Side-chain requirements for a minibinder against the FliG C-terminal domain

A binder for this site on the FliG C-terminal domain-containing protein from Pseudomonadota has to cover hydrophobic helical surface while accommodating the charged and polar groups around it. Burying the former is generally favourable, whereas taking the latter out of water is costly unless they find new partners. All structures here are predicted, and every binding outcome is computed from them rather than measured.

Target sequence: KLAPLPENLVDVDDRSIQRLLQEVDSESLLIALKGAEQPLREKFLRNMSQRAADILRDDLANRGPVRLSQVENEQKAILLIVRRLAETGEMVIGSGEDTYV

Starting binder, 92 residues: MSKEIEEKIEKILEMLKYVNSSERWQIIWILDNVAKDPDADDEELVKVLEKAYKFVKKNKDKEIPGMDPEAQKKFIKELEELLKEAIKELKQ

A model of the two together, with the target as the first chain:
């Protein structure tokens, strides 16, 4: 249960991830990514500038242990933002124009 | 945007890395994006620089690891002045 974010976020187009990154709470993302699998974590890091990615990697490495319940709460908070952005057309989840299902 | 402003913004971006806050990656990323976006106008850049200025003021007293208090004071003062100068120049 370490990837409660939508399972296909790894497959979401990069522009949509960038839009999400503009809206997320900075602390929420840090905690949520502590509980994410490596491919998803790298998806987010790839979608920010090298300067920002280096900082977030450092903060992730230096952040102490986090309770699983807190990780789950912060991941839920991010999912609500994903839902809102998808409803307004600012984010595309599972687009029919992509090759992925 | 002039080369002089570009250099000032690059210095600001490098200095922001040292402000001790979990918010720094997002401020840096947004400023990086807007500063490099050919479609962004000066007003949009000013808004992001003003956000960065508020971020610095909010966090100026948080201890920067490896920097003594007087060095931190000078560092923060320089960063604040660069931000104010960039904002002023762009509003001209």

On the target, L21, L29, M48, A52, I55 and L56 provide nonpolar surface, bordered by S26, E27, S49, R51 and D59. The binder meets them mainly with its second helix, assisted by its first. Each mutant is made from the best design so far, called the template, and compared with it.

The first mutant changes Q to R at position 26, where the glutamine hydrogen-bonds to the target's S26 and to the backbone of L21 and V24. With this change, the predicted affinity rises sharply. Arginine keeps the same partners, and the binder's W25 gains a hydrogen bond to S26. A charged guanidinium group is plausibly a better donor to backbone carbonyls than a neutral amide. This mutant becomes the template.

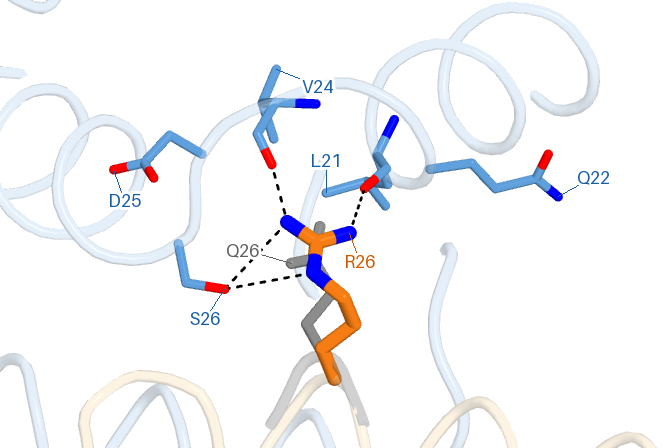
Q to R at position 26 beside target L21, V24 and S26, with the old side chain gray, the new one orange and target residues blue. In every panel, a dashed line is a polar contact in that particular model; the text goes by what most predictions agree on, which may be fewer bonds.

The next change is E to Q at position 23. The glutamate lies against the target's S26 and hydrogen-bonds to it, close to the like charge of D25. When glutamine is introduced, predicted binding declines. The contacts with S26 survive and the repulsion disappears, although the binder's W25 loses its hydrogen bond. The contacts explain this poorly; the negative charge may help by stabilising the start of the binder's second helix.

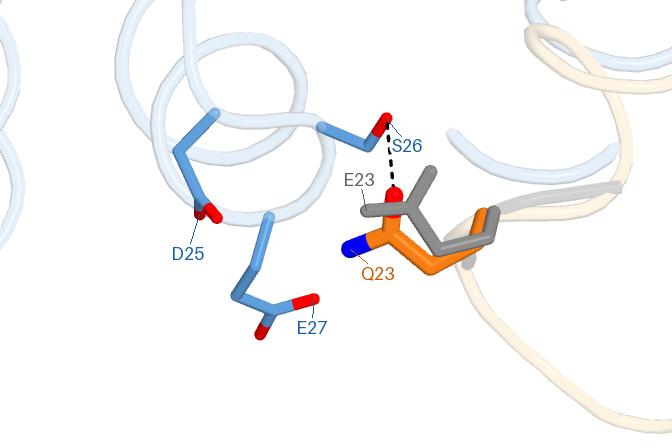
E to Q at position 23, with target D25, S26 and E27.

One mutant combines W to V at position 25, R to Q at position 26 and D to E at position 32. In the template, W25 touches the target's S26, L29, M48, I55 and L56, R26 binds the backbone, and D32 engages S49 and R51. In terms of modelled binding, this is a long step backward. Valine reaches only A52, I55 and L56, and glutamine merely grazes the target, while glutamate preserves the aspartate's contacts. The first two changes are the likelier causes, though neither is isolated here.

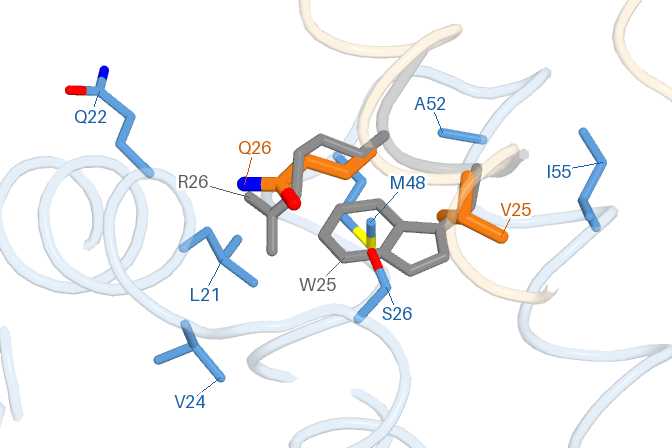
W to V at position 25 and R to Q at position 26, with target L21, V24, S26, M48 and I55.

Another makes E to R at position 14, R to M at position 24 and R to K at position 26. E14 pairs with the target's R51, R24 rests on I55 and pairs with D59, and R26 binds the backbone. The predicted affinity trails far behind the template's. No reliable pose emerges, so new contacts are unknown, but removing partners for both R51 and D59 could contribute.

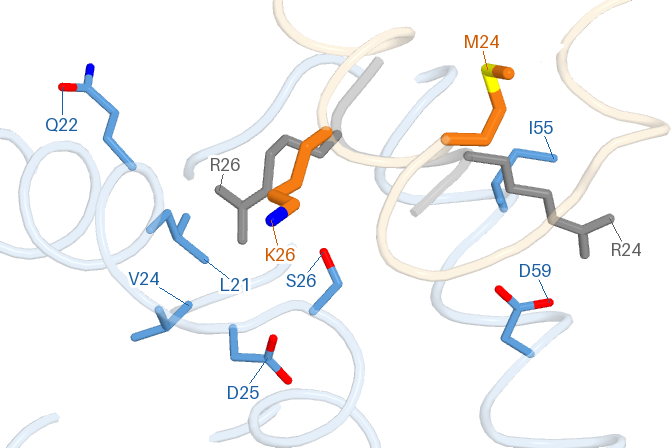
R to K at position 26 and R to M at position 24, laid onto the template's pose near target V24, S26, I55 and D59.

The following mutant has M to K at position 15, W to Q at position 25 and R to K at position 26. M15 has no consistent target contact, whereas W25 covers the hydrophobic patch and R26 donates hydrogen bonds beside it. With these changes, computed affinity falls steeply, and the binder's placement is uncertain. A polar amide probably suits the patch poorly, but its effect cannot be separated from the others.

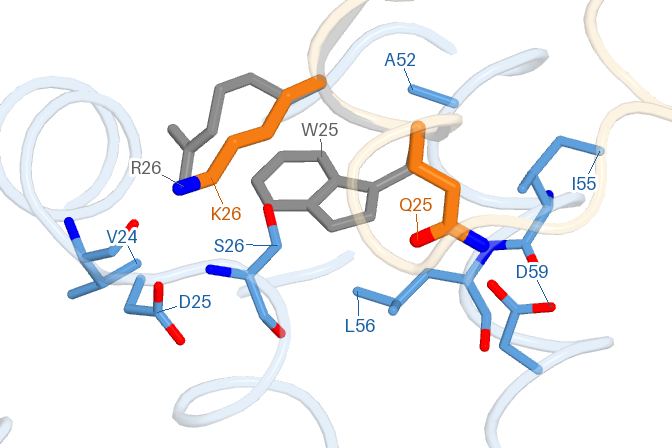
W to Q at position 25 and R to K at position 26, laid onto the template's pose near target V24, S26, I55 and L56.

Next come K to N at position 17, S to T at position 22 and R to H at position 24. K17 lies against the target's R51 and I55, S22 hydrogen-bonds to E27, and R24 contacts I55 and D59. When these are introduced, predicted binding declines greatly, again without a trustworthy pose. Histidine, shorter and mostly neutral, may be unable to replace the salt bridge to D59, though any of the changes could be responsible.

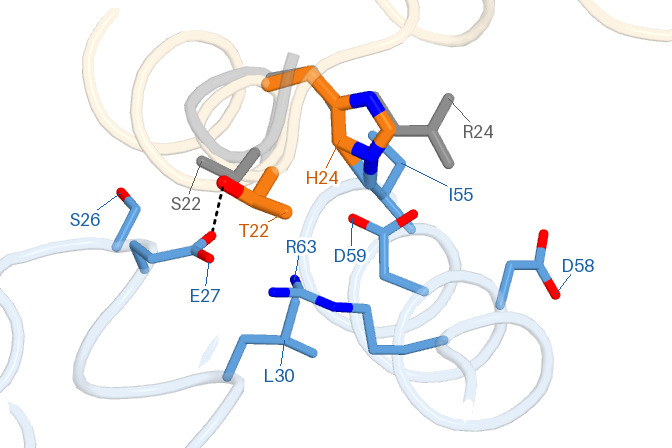
R to H at position 24 and S to T at position 22, with target E27, I55 and D59.

E to Y at position 23 replaces the glutamate that hydrogen-bonds to the target's S26. For predicted binding, this is a major setback. Tyrosine still touches S26, but neither it nor the binder's W25 hydrogen-bonds there. An aromatic ring seems a poor substitute for a carboxylate at this polar edge.

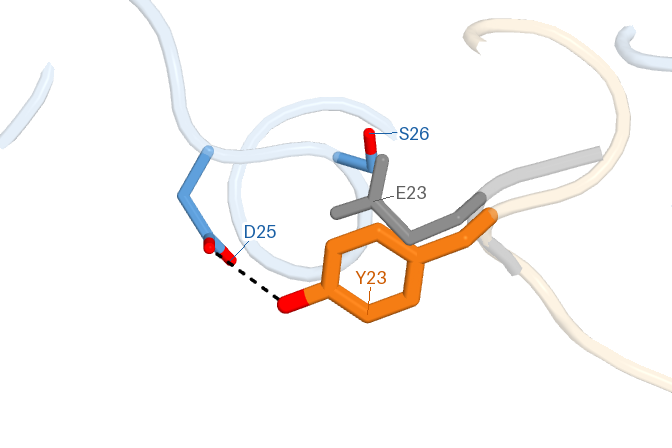
E to Y at position 23, with target D25 and S26.

W to I at position 25 exchanges the indole that spans the target's S26, L29, M48, I55 and L56. The expected affinity trails that of the template. Isoleucine retains only I55 and L56, and several neighbouring contacts rearrange. Hydrophobicity alone appears insufficient without the reach to L29 and M48.

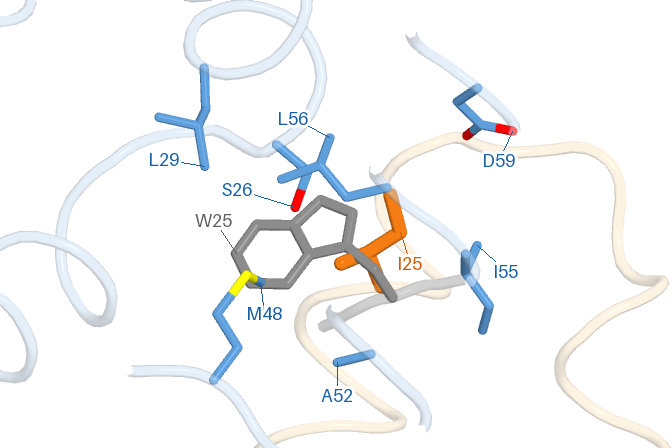
W to I at position 25, with target S26, L29, M48, I55 and L56.

W to Y at position 29 alters the binder's other interface tryptophan, which lies against the target's L21, Q22, M48, S49 and A52. With tyrosine, the predicted affinity falls markedly. Of these partners only M48 and A52 remain, and a new salt bridge from the binder's R24 to D58 does not compensate. The smaller ring probably covers too little of this surface.

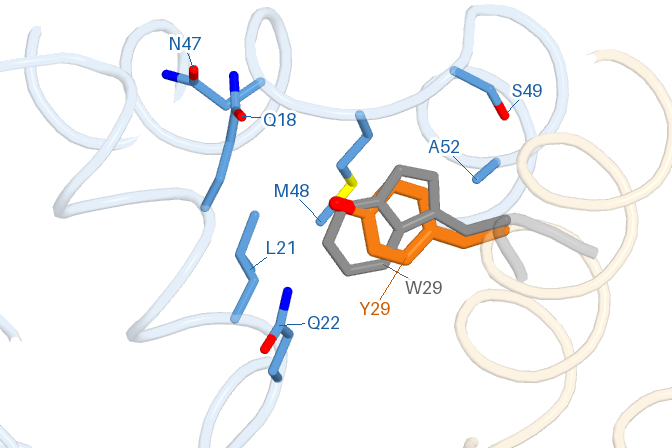
W to Y at position 29, with target L21, Q22, M48, S49 and A52.

D to S at position 32 replaces a carboxylate that hydrogen-bonds to the target's S49 and forms a salt bridge with R51. When serine is introduced, modelled binding declines sharply. It only brushes S49 and no longer engages R51, even as the binder's R24 picks up D58. This suggests that the position needs negative charge and enough length to deliver it.

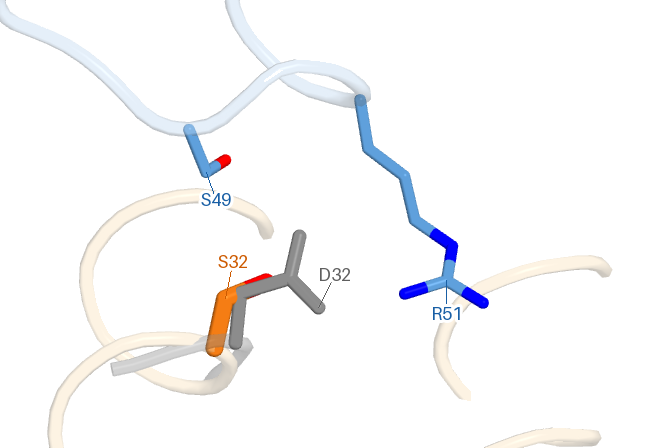
D to S at position 32, with target S49 and R51.

A further mutant joins L to W at position 13, K to Y at position 17 and W to F at position 29. L13 touches the target's R51, K17 touches R51 and I55, and W29 covers the surface around L21 and M48. In predicted binding, it is a large step backward. W13 stays on R51, Y17 meets I55 and hydrogen-bonds to D58, and F29 keeps all the tryptophan's partners except Q22. The salt bridge from the binder's E14 to R51 is lost too, so the smaller ring is only one possible cause.

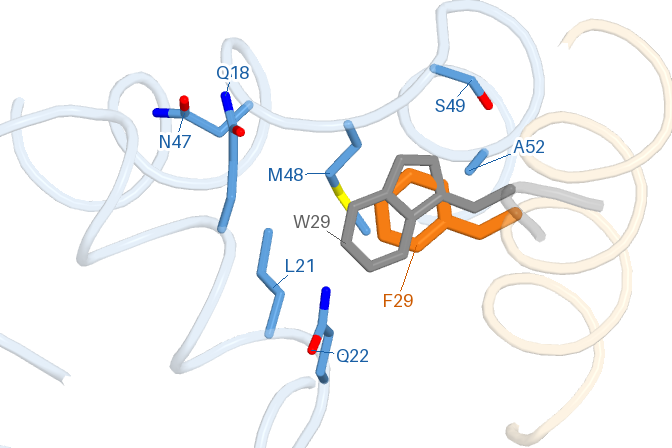
W to F at position 29, with target L21, Q22, M48, S49 and A52.

The next combination is D to E at position 32, A to L at position 35 and F to A at position 75. D32 engages the target's S49 and R51, while the other two have no stable target contact. The computed affinity exceeds that of the template. Glutamate keeps the hydrogen bond and salt bridge and now lies along R51, although the binder's K17 leaves the interface and W25 loses its hydrogen bond to S26. The longer acid may fit better, or L35 and A75, still without steady target contacts, may adjust the binder's own packing; the credit cannot be assigned. All three changes carry forward in the new template.

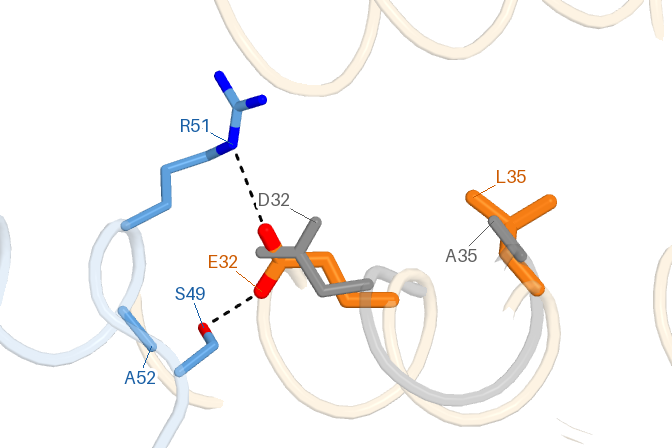
D to E at position 32 and A to L at position 35, with target S49, R51 and A52.

This template receives S to V at position 22, W to V at position 25 and R to K at position 26. S22 bonds to the target's E27, W25 fills the hydrophobic patch, and R26 bonds to L21, V24 and S26. With these changes, predicted affinity falls. V22 trades its polar contact for S26 and L30, V25 reaches only A52, I55 and L56, and K26 bonds to the backbone of Q22 and V24. Reduced coverage of the patch is a plausible contributor.

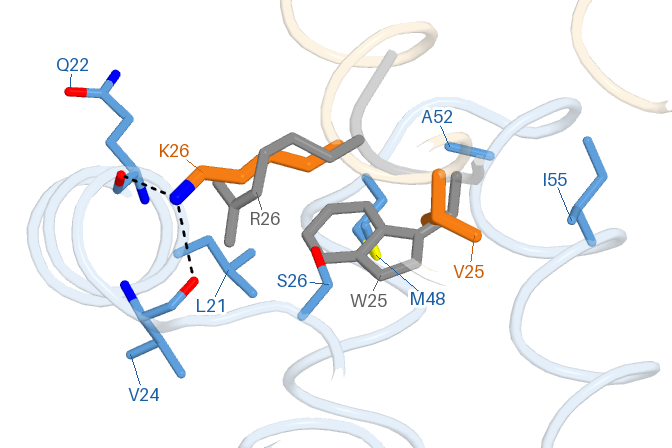
W to V at position 25 and R to K at position 26, with target Q22, V24, M48, A52 and I55.

Another mutant carries S to A at position 22, E to K at position 23 and R to E at position 26, whose original residues hydrogen-bond along the target's L21 to E27 stretch. When these are introduced, expected binding declines severely, and no dependable pose is found. Glutamate cannot donate to backbone carbonyls as arginine does, which may be part of the reason.

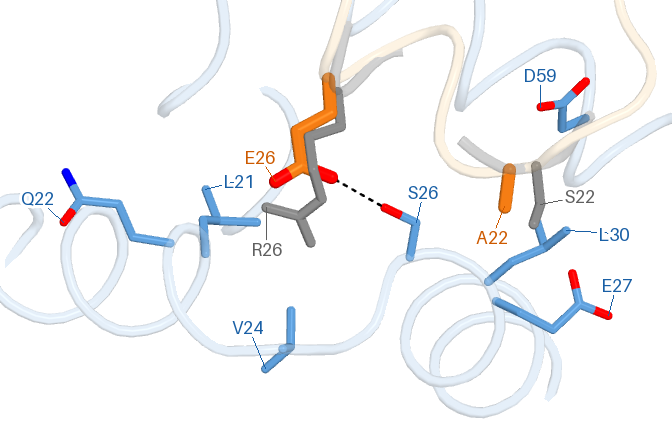
R to E at position 26 and S to A at position 22, with target L21, V24, S26 and E27.

S to Q at position 22 lengthens the loop residue that hydrogen-bonds to the target's E27. In modelled binding, it is a step backward. Glutamine instead touches L30 and hydrogen-bonds to R63. These contacts apparently do not repay the loss of E27, and serine may also be better at capping the binder's second helix.

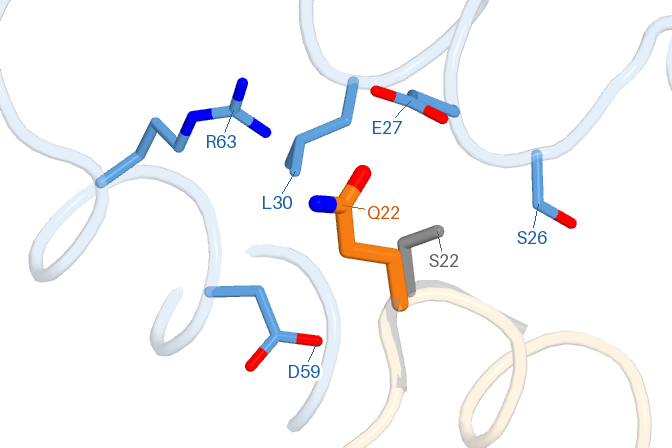
S to Q at position 22, with target E27, L30 and R63.

E to W at position 23 replaces the glutamate bonded to the target's S26. The predicted affinity lies far below the template's. Tryptophan rests on D25 and S26 without that hydrogen bond, while the binder's R26 gains one to the backbone of Q22. As with tyrosine, added bulk seems not to make up for the missing carboxylate.

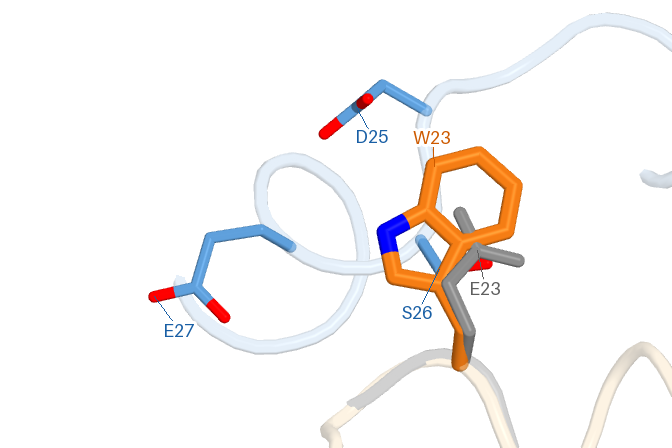
E to W at position 23, with target D25, S26 and E27.

E to F at position 10, R to A at position 24 and E to K at position 32 are then combined. Both glutamates pair with the target's R51, and R24 pairs with D59. With these changes, computed affinity drops steeply, and the pose is unresolved. Losing those pairs while placing a positive charge near R51 is a likely explanation, though the individual shares are unknown.

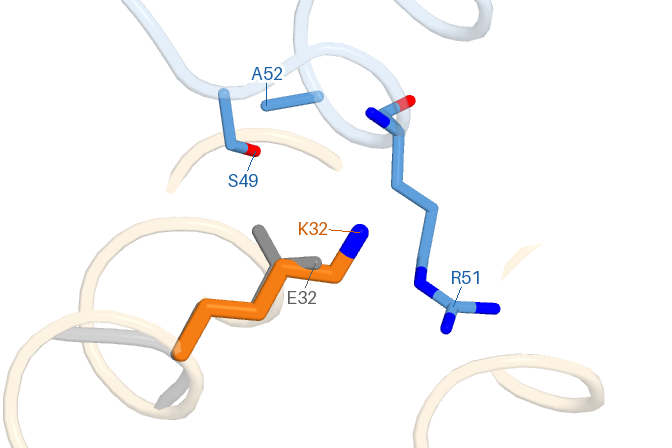
E to K at position 32, laid onto the template's pose near target S49, R51 and A52.

W to V at position 25 is also made alone, replacing the ring that touches the target's S26, L29, M48, A52, I55 and L56. When valine is introduced, predicted binding declines greatly. Only A52, I55 and L56 stay in contact, and the binder's R26 and W29 let go of S26 and S49 respectively. The indole probably both fills the patch and positions its neighbours. The loss is milder when V22 and K26 accompany this change, so that pair may partly compensate.

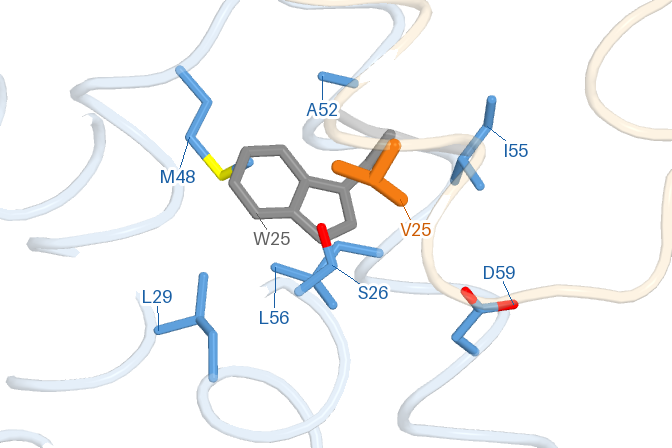
W to V at position 25, with target S26, L29, M48, I55 and L56.

The best design overall carries Q to R at position 26, D to E at position 32, A to L at position 35 and F to A at position 75. Its interface is modelled with confidence, and it is predicted to bind far better than the starting binder.

Final binder: MSKEIEEKIEKILEMLKYVNSSERWRIIWILENVLKDPDADDEELVKVLEKAYKFVKKNKDKEIPGMDPEAQKKAIKELEELLKEAIKELKQ

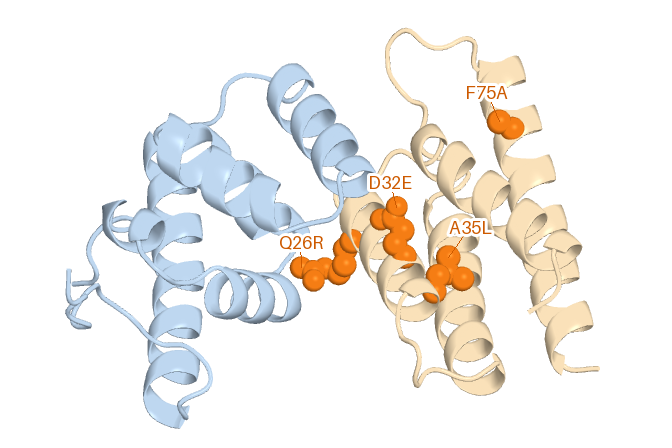
The whole final complex, with the target pale blue, the binder pale orange and the side chains that differ from the start as orange spheres.

For this target, the predictions favour tryptophan at binder positions 25 and 29, covering the surface formed by the target's L21, L29, M48, A52, I55 and L56. Beside them, they favour arginine at position 26 for the exposed backbone of L21 and V24, and an acid at position 32 for S49 and R51. At the edge, serine at position 22 suits E27, and glutamate at position 23 suits S26 despite the nearby D25. E10 facing R51 and R24 facing D59 complete the charge pairing, though neither is tested alone. The predictions argue against smaller side chains in place of either tryptophan, aromatic or neutral replacements at position 23, a longer residue at position 22 and loss of the negative charge at position 32.